# Fitting a two-helix minibinder to a Mitsuokella response regulator

Near the end of the target's chain sits a phenylalanine whose ring meets both helices of a 66-residue minibinder. The target is a response regulator receiver domain protein from Mitsuokella. Every structure and binding effect described here is a computed prediction, not a measurement.

Target sequence: MLHIAICDDQPDQIRSIRQSSERYFQDKQDTVSYETFDNAFSFVDTINQGAIFDIVLLDVCMPGILGTEVAQELRKFSSSTEIIFLTTSDEFAMDAFAVKATDYLLKPFTQSQFNQAMDRAIAFIRQRSSAKIMLRLVGGGLCIEEISQILYFESHGHILQVHLADGTVLETRKSGQEIKDELDKIASGQFASPNKGYLVNLAAVHIIKADYVEIAGQKLPLGKRKYRMFQEIYFRFMFSSTTI

Starting binder: GSSSLSEEEEERDFLETMLEVLEQVIAENEEQLENNPDLSQEQIIDIQHQIQKLQILAKQVKKELQ

In silico complex, binder last:
Amino acid sequence: MLHIAICDDQPDQIRSIRQSSERYFQDKQDTVSYETFDNAFSFVDTINQGAIFDIVLLDVCMPGILGTEVAQELRKFSSSTEIIFLTTSDEFAMDAFAVKATDYLLKPFTQSQFNQAMDRAIAFIRQRSSAKIMLRLVGGGLCIEEISQILYFESHGHILQVHLADGTVLETRKSGQEIKDELDKIASGQFASPNKGYLVNLAAVHIIKADYVEIAGQKLPLGKRKYRMFQEIYFRFMFSSTTI
Amino acid sequence: GSSSLSEEEEERDFLETMLEVLEQVIAENEEQLENNPDLSQEQIIDIQHQIQKLQILAKQVKKELQ
Repeated sequence: MLHIAICDDQPDQIRSIRQSSERYFQDKQDTVSYETFDNAFSFVDTINQGAIFDIVLLDVCMPGILGTEVAQELRKFSSSTEIIFLTTSDEFAMDAFAVKATDYLLKPFTQSQFNQAMDRAIAFIRQRSSAKIMLRLVGGGLCIEEISQILYFESHGHILQVHLADGTVLETRKSGQEIKDELDKIASGQFASPNKGYLVNLAAVHIIKADYVEIAGQKLPLGKRKYRMFQEIYFRFMFSSTTI
Repeated sequence: GSSSLSEEEEERDFLETMLEVLEQVIAENEEQLENNPDLSQEQIIDIQHQIQKLQILAKQVKKELQ
């Protein structure tokens, strides 16, 4: 079951957005539940109390708080919730990029534009549940990890440390190139090297500076010779279409 | 030297690189629309929407660079 939140201070907009979503799912096999919010603060309170949504359809320009600020609060609790902004203003696209929004639609939008945004959201949800890698652990045993839970790999001699989103560090005997080749088969273009001995999940990158990349509060070295190329790889990853 | 000057230069370089890649990806998608006869109608619509999304972002990045 997909849980969808709709947050917009205008009741006629909530109804219109819900109708667009209902039309999208009319011929789909998915079961959907909706929760609607005509007050951004009540939505934030609901998130703070532990509500989980798969997709959030979110207006930007609301009384008292911007939808992009609401999304920043949501990201404190979930990096995986798909956020689609639906707004009359084109001035917040950079903020939408910064919170890793799935899409940013200008009102008025067509059903086709809405459907494409939903297709992207659904594709990301399904890919996260299916993309996995098997790791043969130092000291024995096998582990299957979802690629979405892997932050980065770090080489230490013959040992490759695997840093997970929950703070766990696994160790395996593989080279950085071996793991890169495996990942390219499963999730081509999702991992790149900012420096010798590191391979990072581009989806987990928060900040890129001239001499480091920040992931989950950790600063990883970014080589001077790799800075421009790493930025270009990152941006191409962020701007890619899931349908092509 | 001052770290604030370095930070402004880094941010401008980041935005300039971002804009360059946005324009390259837009141009690549436009070329697909013009030159790929194998695209389905659904794929054409998806590429058109992707171009529109990237153009909105590029407009704001250009505004930040002014």

That phenylalanine is Phe239, which forms a hydrophobic patch with the target's Phe235, Phe97, Met94 and Ala93. Each trial mutates the working design, meaning the best binder so far, and only an improvement is carried forward.

## Trial 1: E10R/L57K

What happens when each binder helix receives a positive charge?

Result: A large predicted loss. In helix 2, Leu57 rests against the target's Ala93, Met94, Phe97 and Phe239, while lysine only grazes Ala93 and Phe239. In helix 1, arginine loses Glu10's hydrogen bond to the backbone of target Ala210. The binder's Gln60 also loses its bonds to the target backbone. Burying a charge in the hydrophobic patch is a likely cost, though the two mutations are not separated.

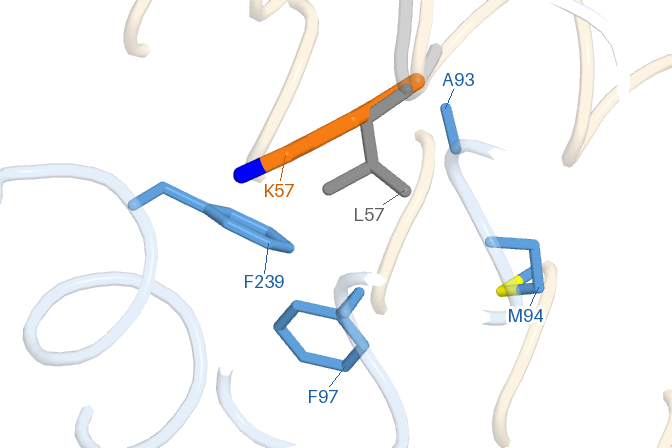
L57K, with the old side chain in gray, the new one in orange, and target Ala93, Met94, Phe97 and Phe239 in blue. Each close-up shows one of several predicted models, with close polar atoms joined by dashes; only those that persist from model to model count as bonds in the text.

## Trial 2: E10Q/H49R

How does a neutral amide at position 10 fare alongside an arginine in helix 2?

Result: The prediction is essentially unchanged. Gln10 keeps the bond to target Ala210 and removes a negative charge near target Asp211. Arg49 preserves histidine's hydrogen bond to target Gln116 and adds a salt bridge to Asp103, but sits near the target's positive Arg120. Attraction and repulsion may cancel.

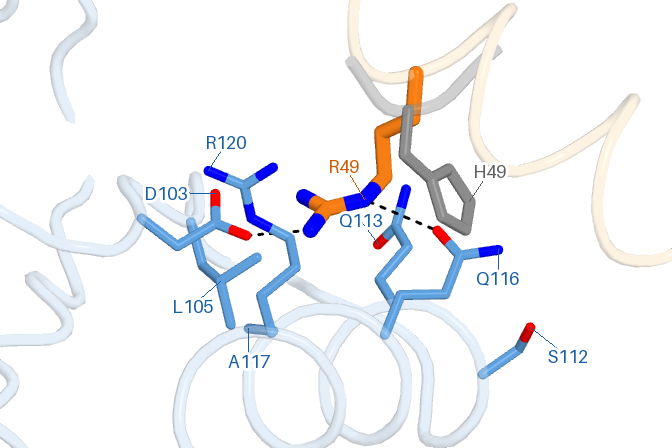
H49R among target residues including Asp103, Gln116 and Arg120.

## Trial 3: D46S/K53Q

What if two charged residues in helix 2 become neutral?

Result: The calculation favors the pair, and both join the working design. Lys53 lies against target Asp103 but also near Arg120, a like-charge pairing that glutamine removes. Ser46 gives up Asp46's backbone hydrogen bond to target Gln116, which now meets the binder's Ile45. Relief of repulsion is plausible, but either mutation could be responsible.

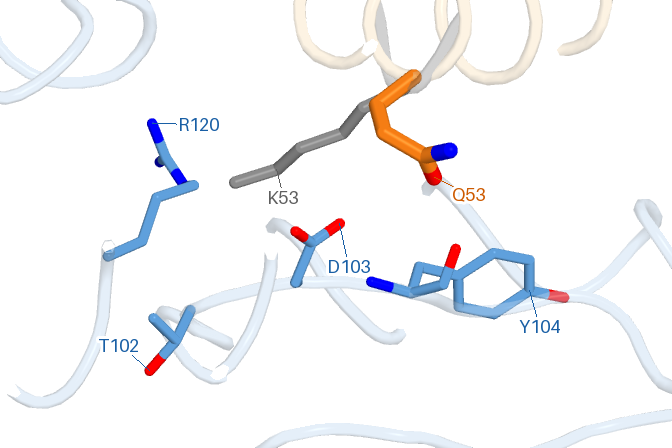
K53Q beside target Thr102, Asp103, Tyr104 and Arg120.

## Trial 4: Q50D

Does a shorter, acidic side chain matter midway along helix 2?

Result: It makes little predicted difference. Gln50 hydrogen-bonds to target Ser241 and the backbone of Phe239, and aspartate keeps only the Ser241 bond. A new bond from binder Ser46 to target Gln116 may compensate.

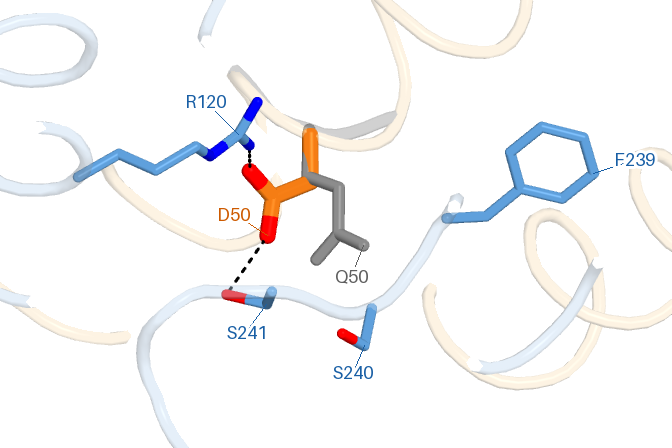
Q50D with target Arg120, Phe239, Ser240 and Ser241.

## Trial 5: M18V

What does swapping methionine for valine do in helix 1?

Result: It is strongly disfavored by the calculation. Met18 reaches the target's Phe97, Phe235 and Phe239, whereas valine reaches only Phe235. Binder Glu10 also loses its bond to target Ala210. Both methionine and valine are hydrophobic, so the difference probably lies in the length and flexibility needed to fit between the rings.

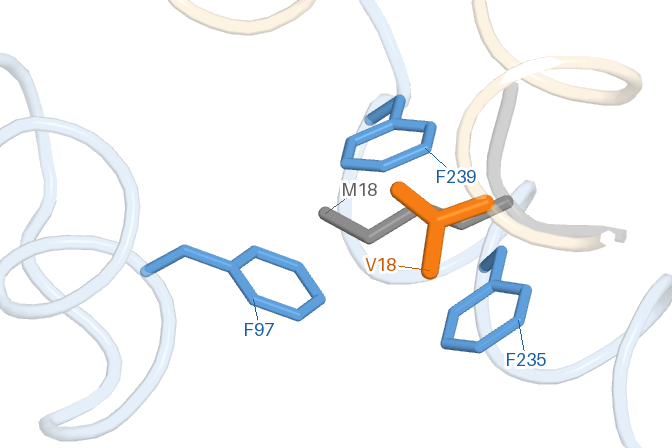
M18V with target Phe97, Phe235 and Phe239.

## Trial 6: Q60F

How does an aromatic ring fare late in helix 2?

Result: The calculation predicts a loss. Gln60 hydrogen-bonds to the target backbone at Glu91, Ala93 and Met94, which a phenylalanine side chain cannot do. The ring still touches Met94, but the binder's Val61 and Glu64 no longer do. This stretch of backbone seems to suit a polar partner.

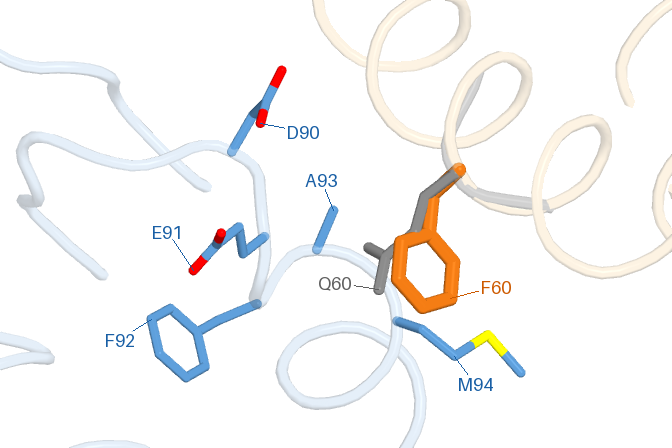
Q60F beside the target stretch from Asp90 to Met94.

## Trial 7: V25D

What follows when a valine in helix 1 becomes aspartate?

Result: The predicted loss is large. Val25 only brushes the target's Arg236 and Phe239, and aspartate actually gains a salt bridge to Arg236. That bridge may not repay the cost of stripping water from a charge beside the hydrophobic patch. Aspartate is also a poor helix former.

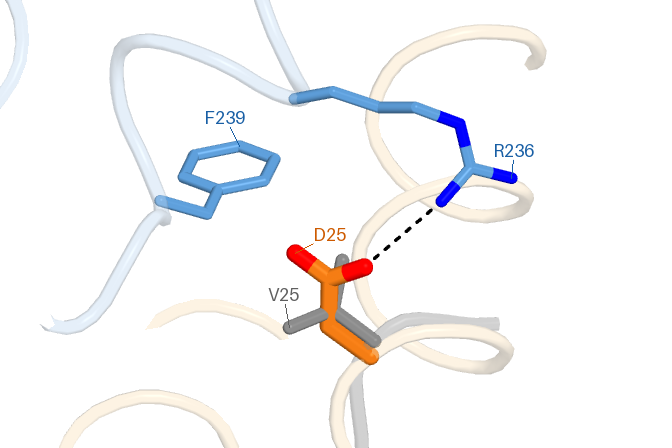
V25D next to target Arg236 and Phe239.

## Trial 8: I45E

Does it matter if isoleucine gives way to glutamate early in helix 2?

Result: The calculation shows no real preference. Ile45 leans on target Gln116, while glutamate hardly reaches it. This contact appears dispensable, perhaps because a charge at the polar rim can stay in water.

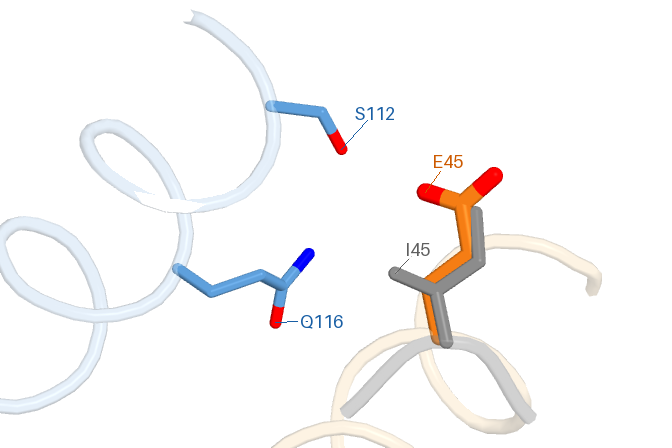
I45E near target Ser112 and Gln116.

## Trial 9: T17I/E64A

What comes of making one polar residue in each helix nonpolar?

Result: A predicted gain, so the working design takes both. Ile17 touches the same target residues as threonine: Arg228, Gln231, Glu232 and Phe235. Ala64, like glutamate, touches target Met94. Meanwhile, binder Gln60 trades its earlier backbone bonds for one to target Asp90, so those particular bonds are not essential.

Isoleucine may cover Phe235 better, and both new residues generally favor helices more than the old ones. Neither mutation can be credited alone.

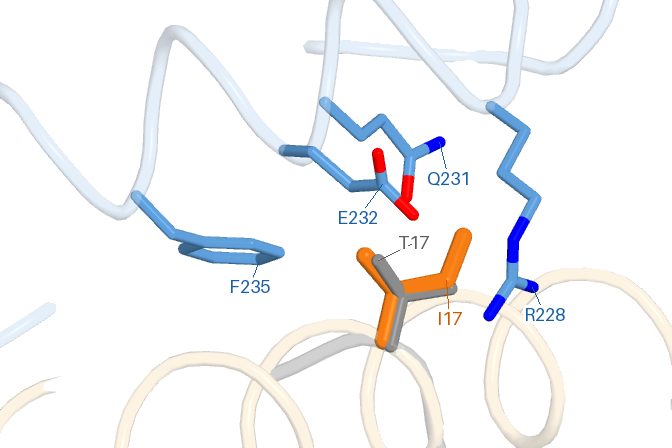
T17I with target Arg228, Gln231, Glu232 and Phe235.

## Trial 10: M18I/L54Y

How do isoleucine in helix 1 and tyrosine in helix 2 fare together?

Result: The calculation strongly disfavors them. Like valine before it, Ile18 keeps target Phe235 but loses Phe97 and Phe239. Tyr54 stays on Phe239 as leucine does, while binder Gln50 and Gln60 lose their bonds to the target backbone. The repeated pattern suggests that position 18 needs reach, though tyrosine's bulk may contribute.

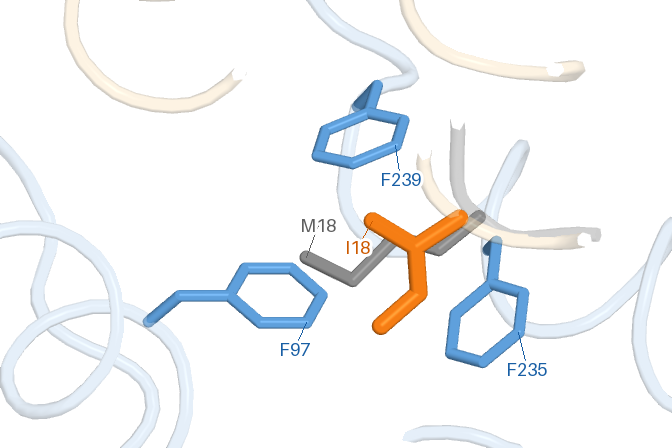
M18I with target Phe97, Phe235 and Phe239.

## Trial 11: D13I

What if an aspartate early in helix 1 becomes isoleucine?

Result: The mutation is favored by the calculation and enters the working design. Asp13 scarcely meets target Tyr227, whereas isoleucine settles against it. Binder Leu5 now contacts the same tyrosine, and Glu10 gains a salt bridge to target Lys209. A nonpolar partner probably suits the ring and helps seat this end of the binder.

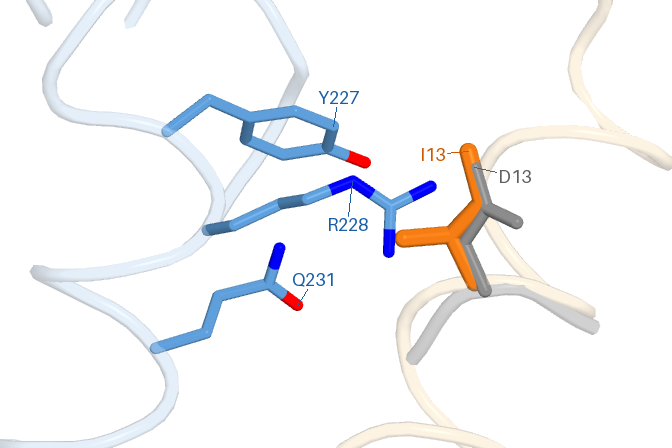
D13I beside target Tyr227, Arg228 and Gln231.

## Trial 12: G1S/S2T

Do small changes in the binder's opening loop register?

Result: Predicted binding stays about level. Neither original residue holds a steady contact with the target. Ser1 makes none either, and Thr2 merely skims target Lys224, as might be expected of a loose tail.

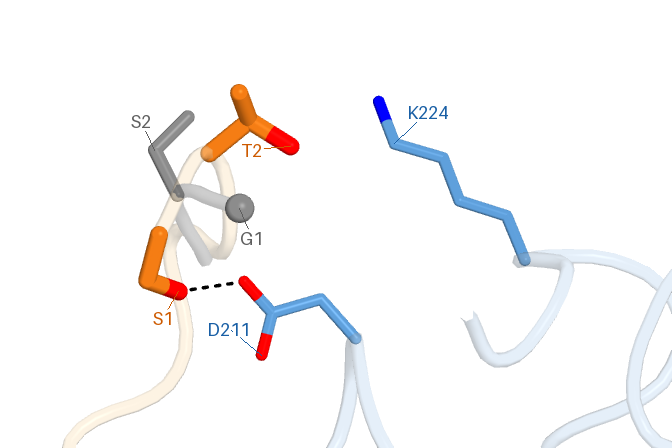
G1S/S2T with target Asp211 and Lys224.

## Trial 13: F14E

What is the effect of replacing a helix 1 phenylalanine with glutamate?

Result: The swap brings a predicted loss. Both side chains touch target Phe235, but with glutamate, binder Leu5 leaves target Tyr227 and binder Glu10 loses its salt bridge to Lys209. An aromatic neighbor likely suits Phe235 better than a charge does, and may steady the nearby contacts.

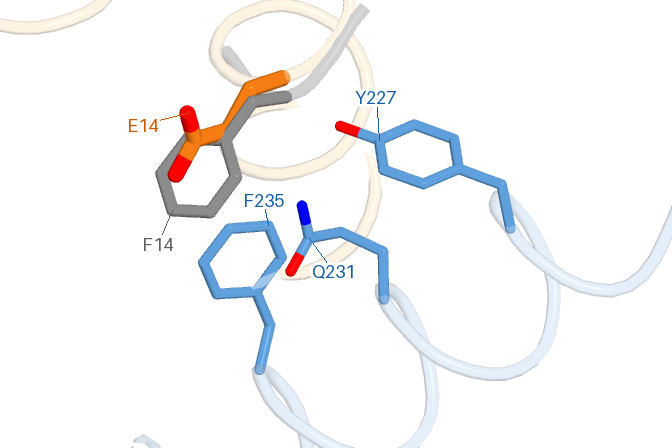
F14E with target Tyr227, Gln231 and Phe235.

## Trial 14: Q53W

How does helix 2 respond to a bulky tryptophan?

Result: The calculation rates it about the same. By now, Gln53 hydrogen-bonds to target Asp103 and the backbone of Tyr104. Tryptophan instead lies against target Ala93 and Tyr104, apparently an even trade of polar bonds for packing.

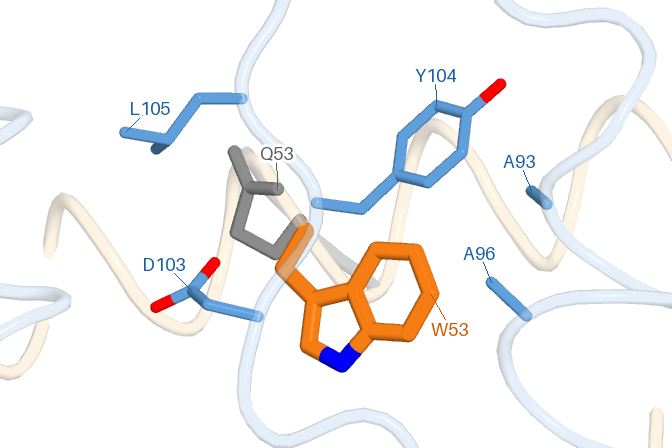
Q53W among target Ala93, Ala96, Asp103, Tyr104 and Leu105.

## Trial 15: E42V

What does valine do in place of glutamate near the start of helix 2?

Result: It is disfavored by the calculation. Neither residue makes a lasting contact with the target, so the contacts do not explain the loss. Valine's weaker preference for helices is one possibility.

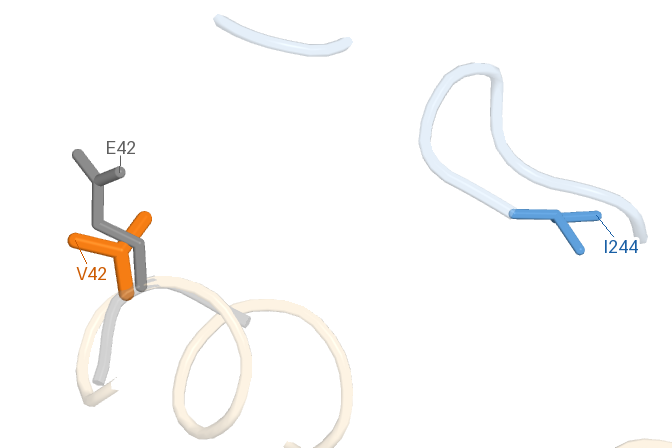
E42V with target Ile244.

## Trial 16: K59R

Does it matter which positive residue occupies position 59 in helix 2?

Result: There is no appreciable predicted change. Lys59 forms a salt bridge with target Asp90, while arginine finds no steady partner. The bridge therefore seems to contribute little.

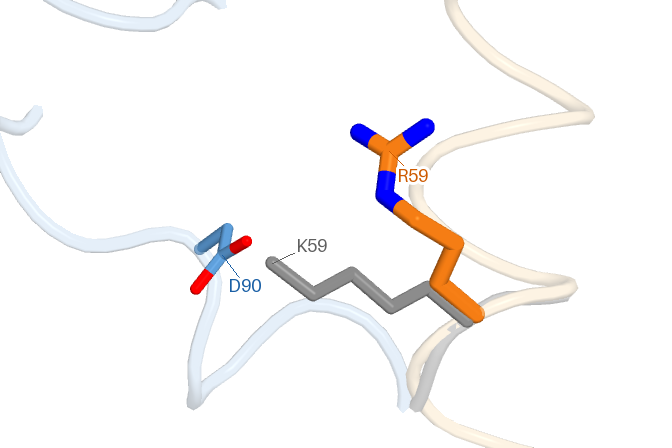
K59R with target Asp90.

## The design with D13I/T17I/D46S/K53Q/E64A

The best design combines the mutations from trials 3, 9 and 11. It shows a large predicted gain over the start, and its interface is modelled with confidence.

Final binder: GSSSLSEEEEERIFLEIMLEVLEQVIAENEEQLENNPDLSQEQIISIQHQIQQLQILAKQVKKALQ

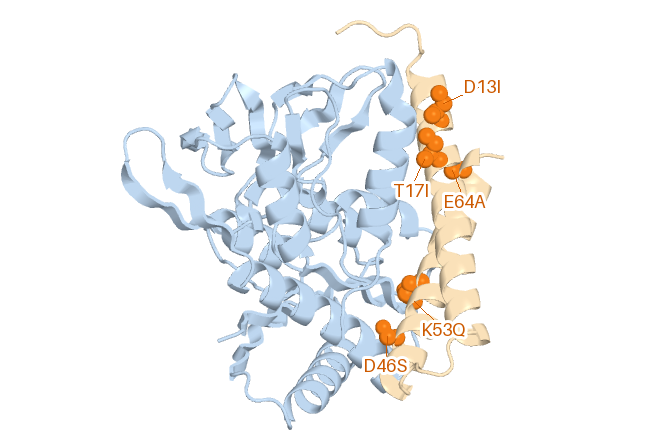
The whole final complex, with the target in pale blue, the binder in pale orange, and side chains that differ from the start as orange spheres.

## What this target wants from a binder

The predictions favor hydrophobic cover for the target's Phe97, Phe235 and Phe239. On the binder, that means a long, flexible methionine at 18, an aromatic residue at 14 and probably leucine at 57, supported by Val21, Leu22 and Leu54. Isoleucine at 13 extends the cover to target Tyr227. Ile17 with Ala64, and Ser46 with Gln53, are favored as pairs.

Around this core, the calculation prefers glutamine to phenylalanine at binder position 60, where an amide can bond to the target backbone. Binder positions 45, 50, 53 and 59 tolerate the alternatives tried, while Glu42 is preferred to valine for reasons the contacts do not reveal.

The predictions argue against short, branched residues at 18, acidic residues at 14 or 25, and probably lysine at 57. Beside the hydrophobic patch, even a charge that gains a salt bridge can bring a large predicted loss.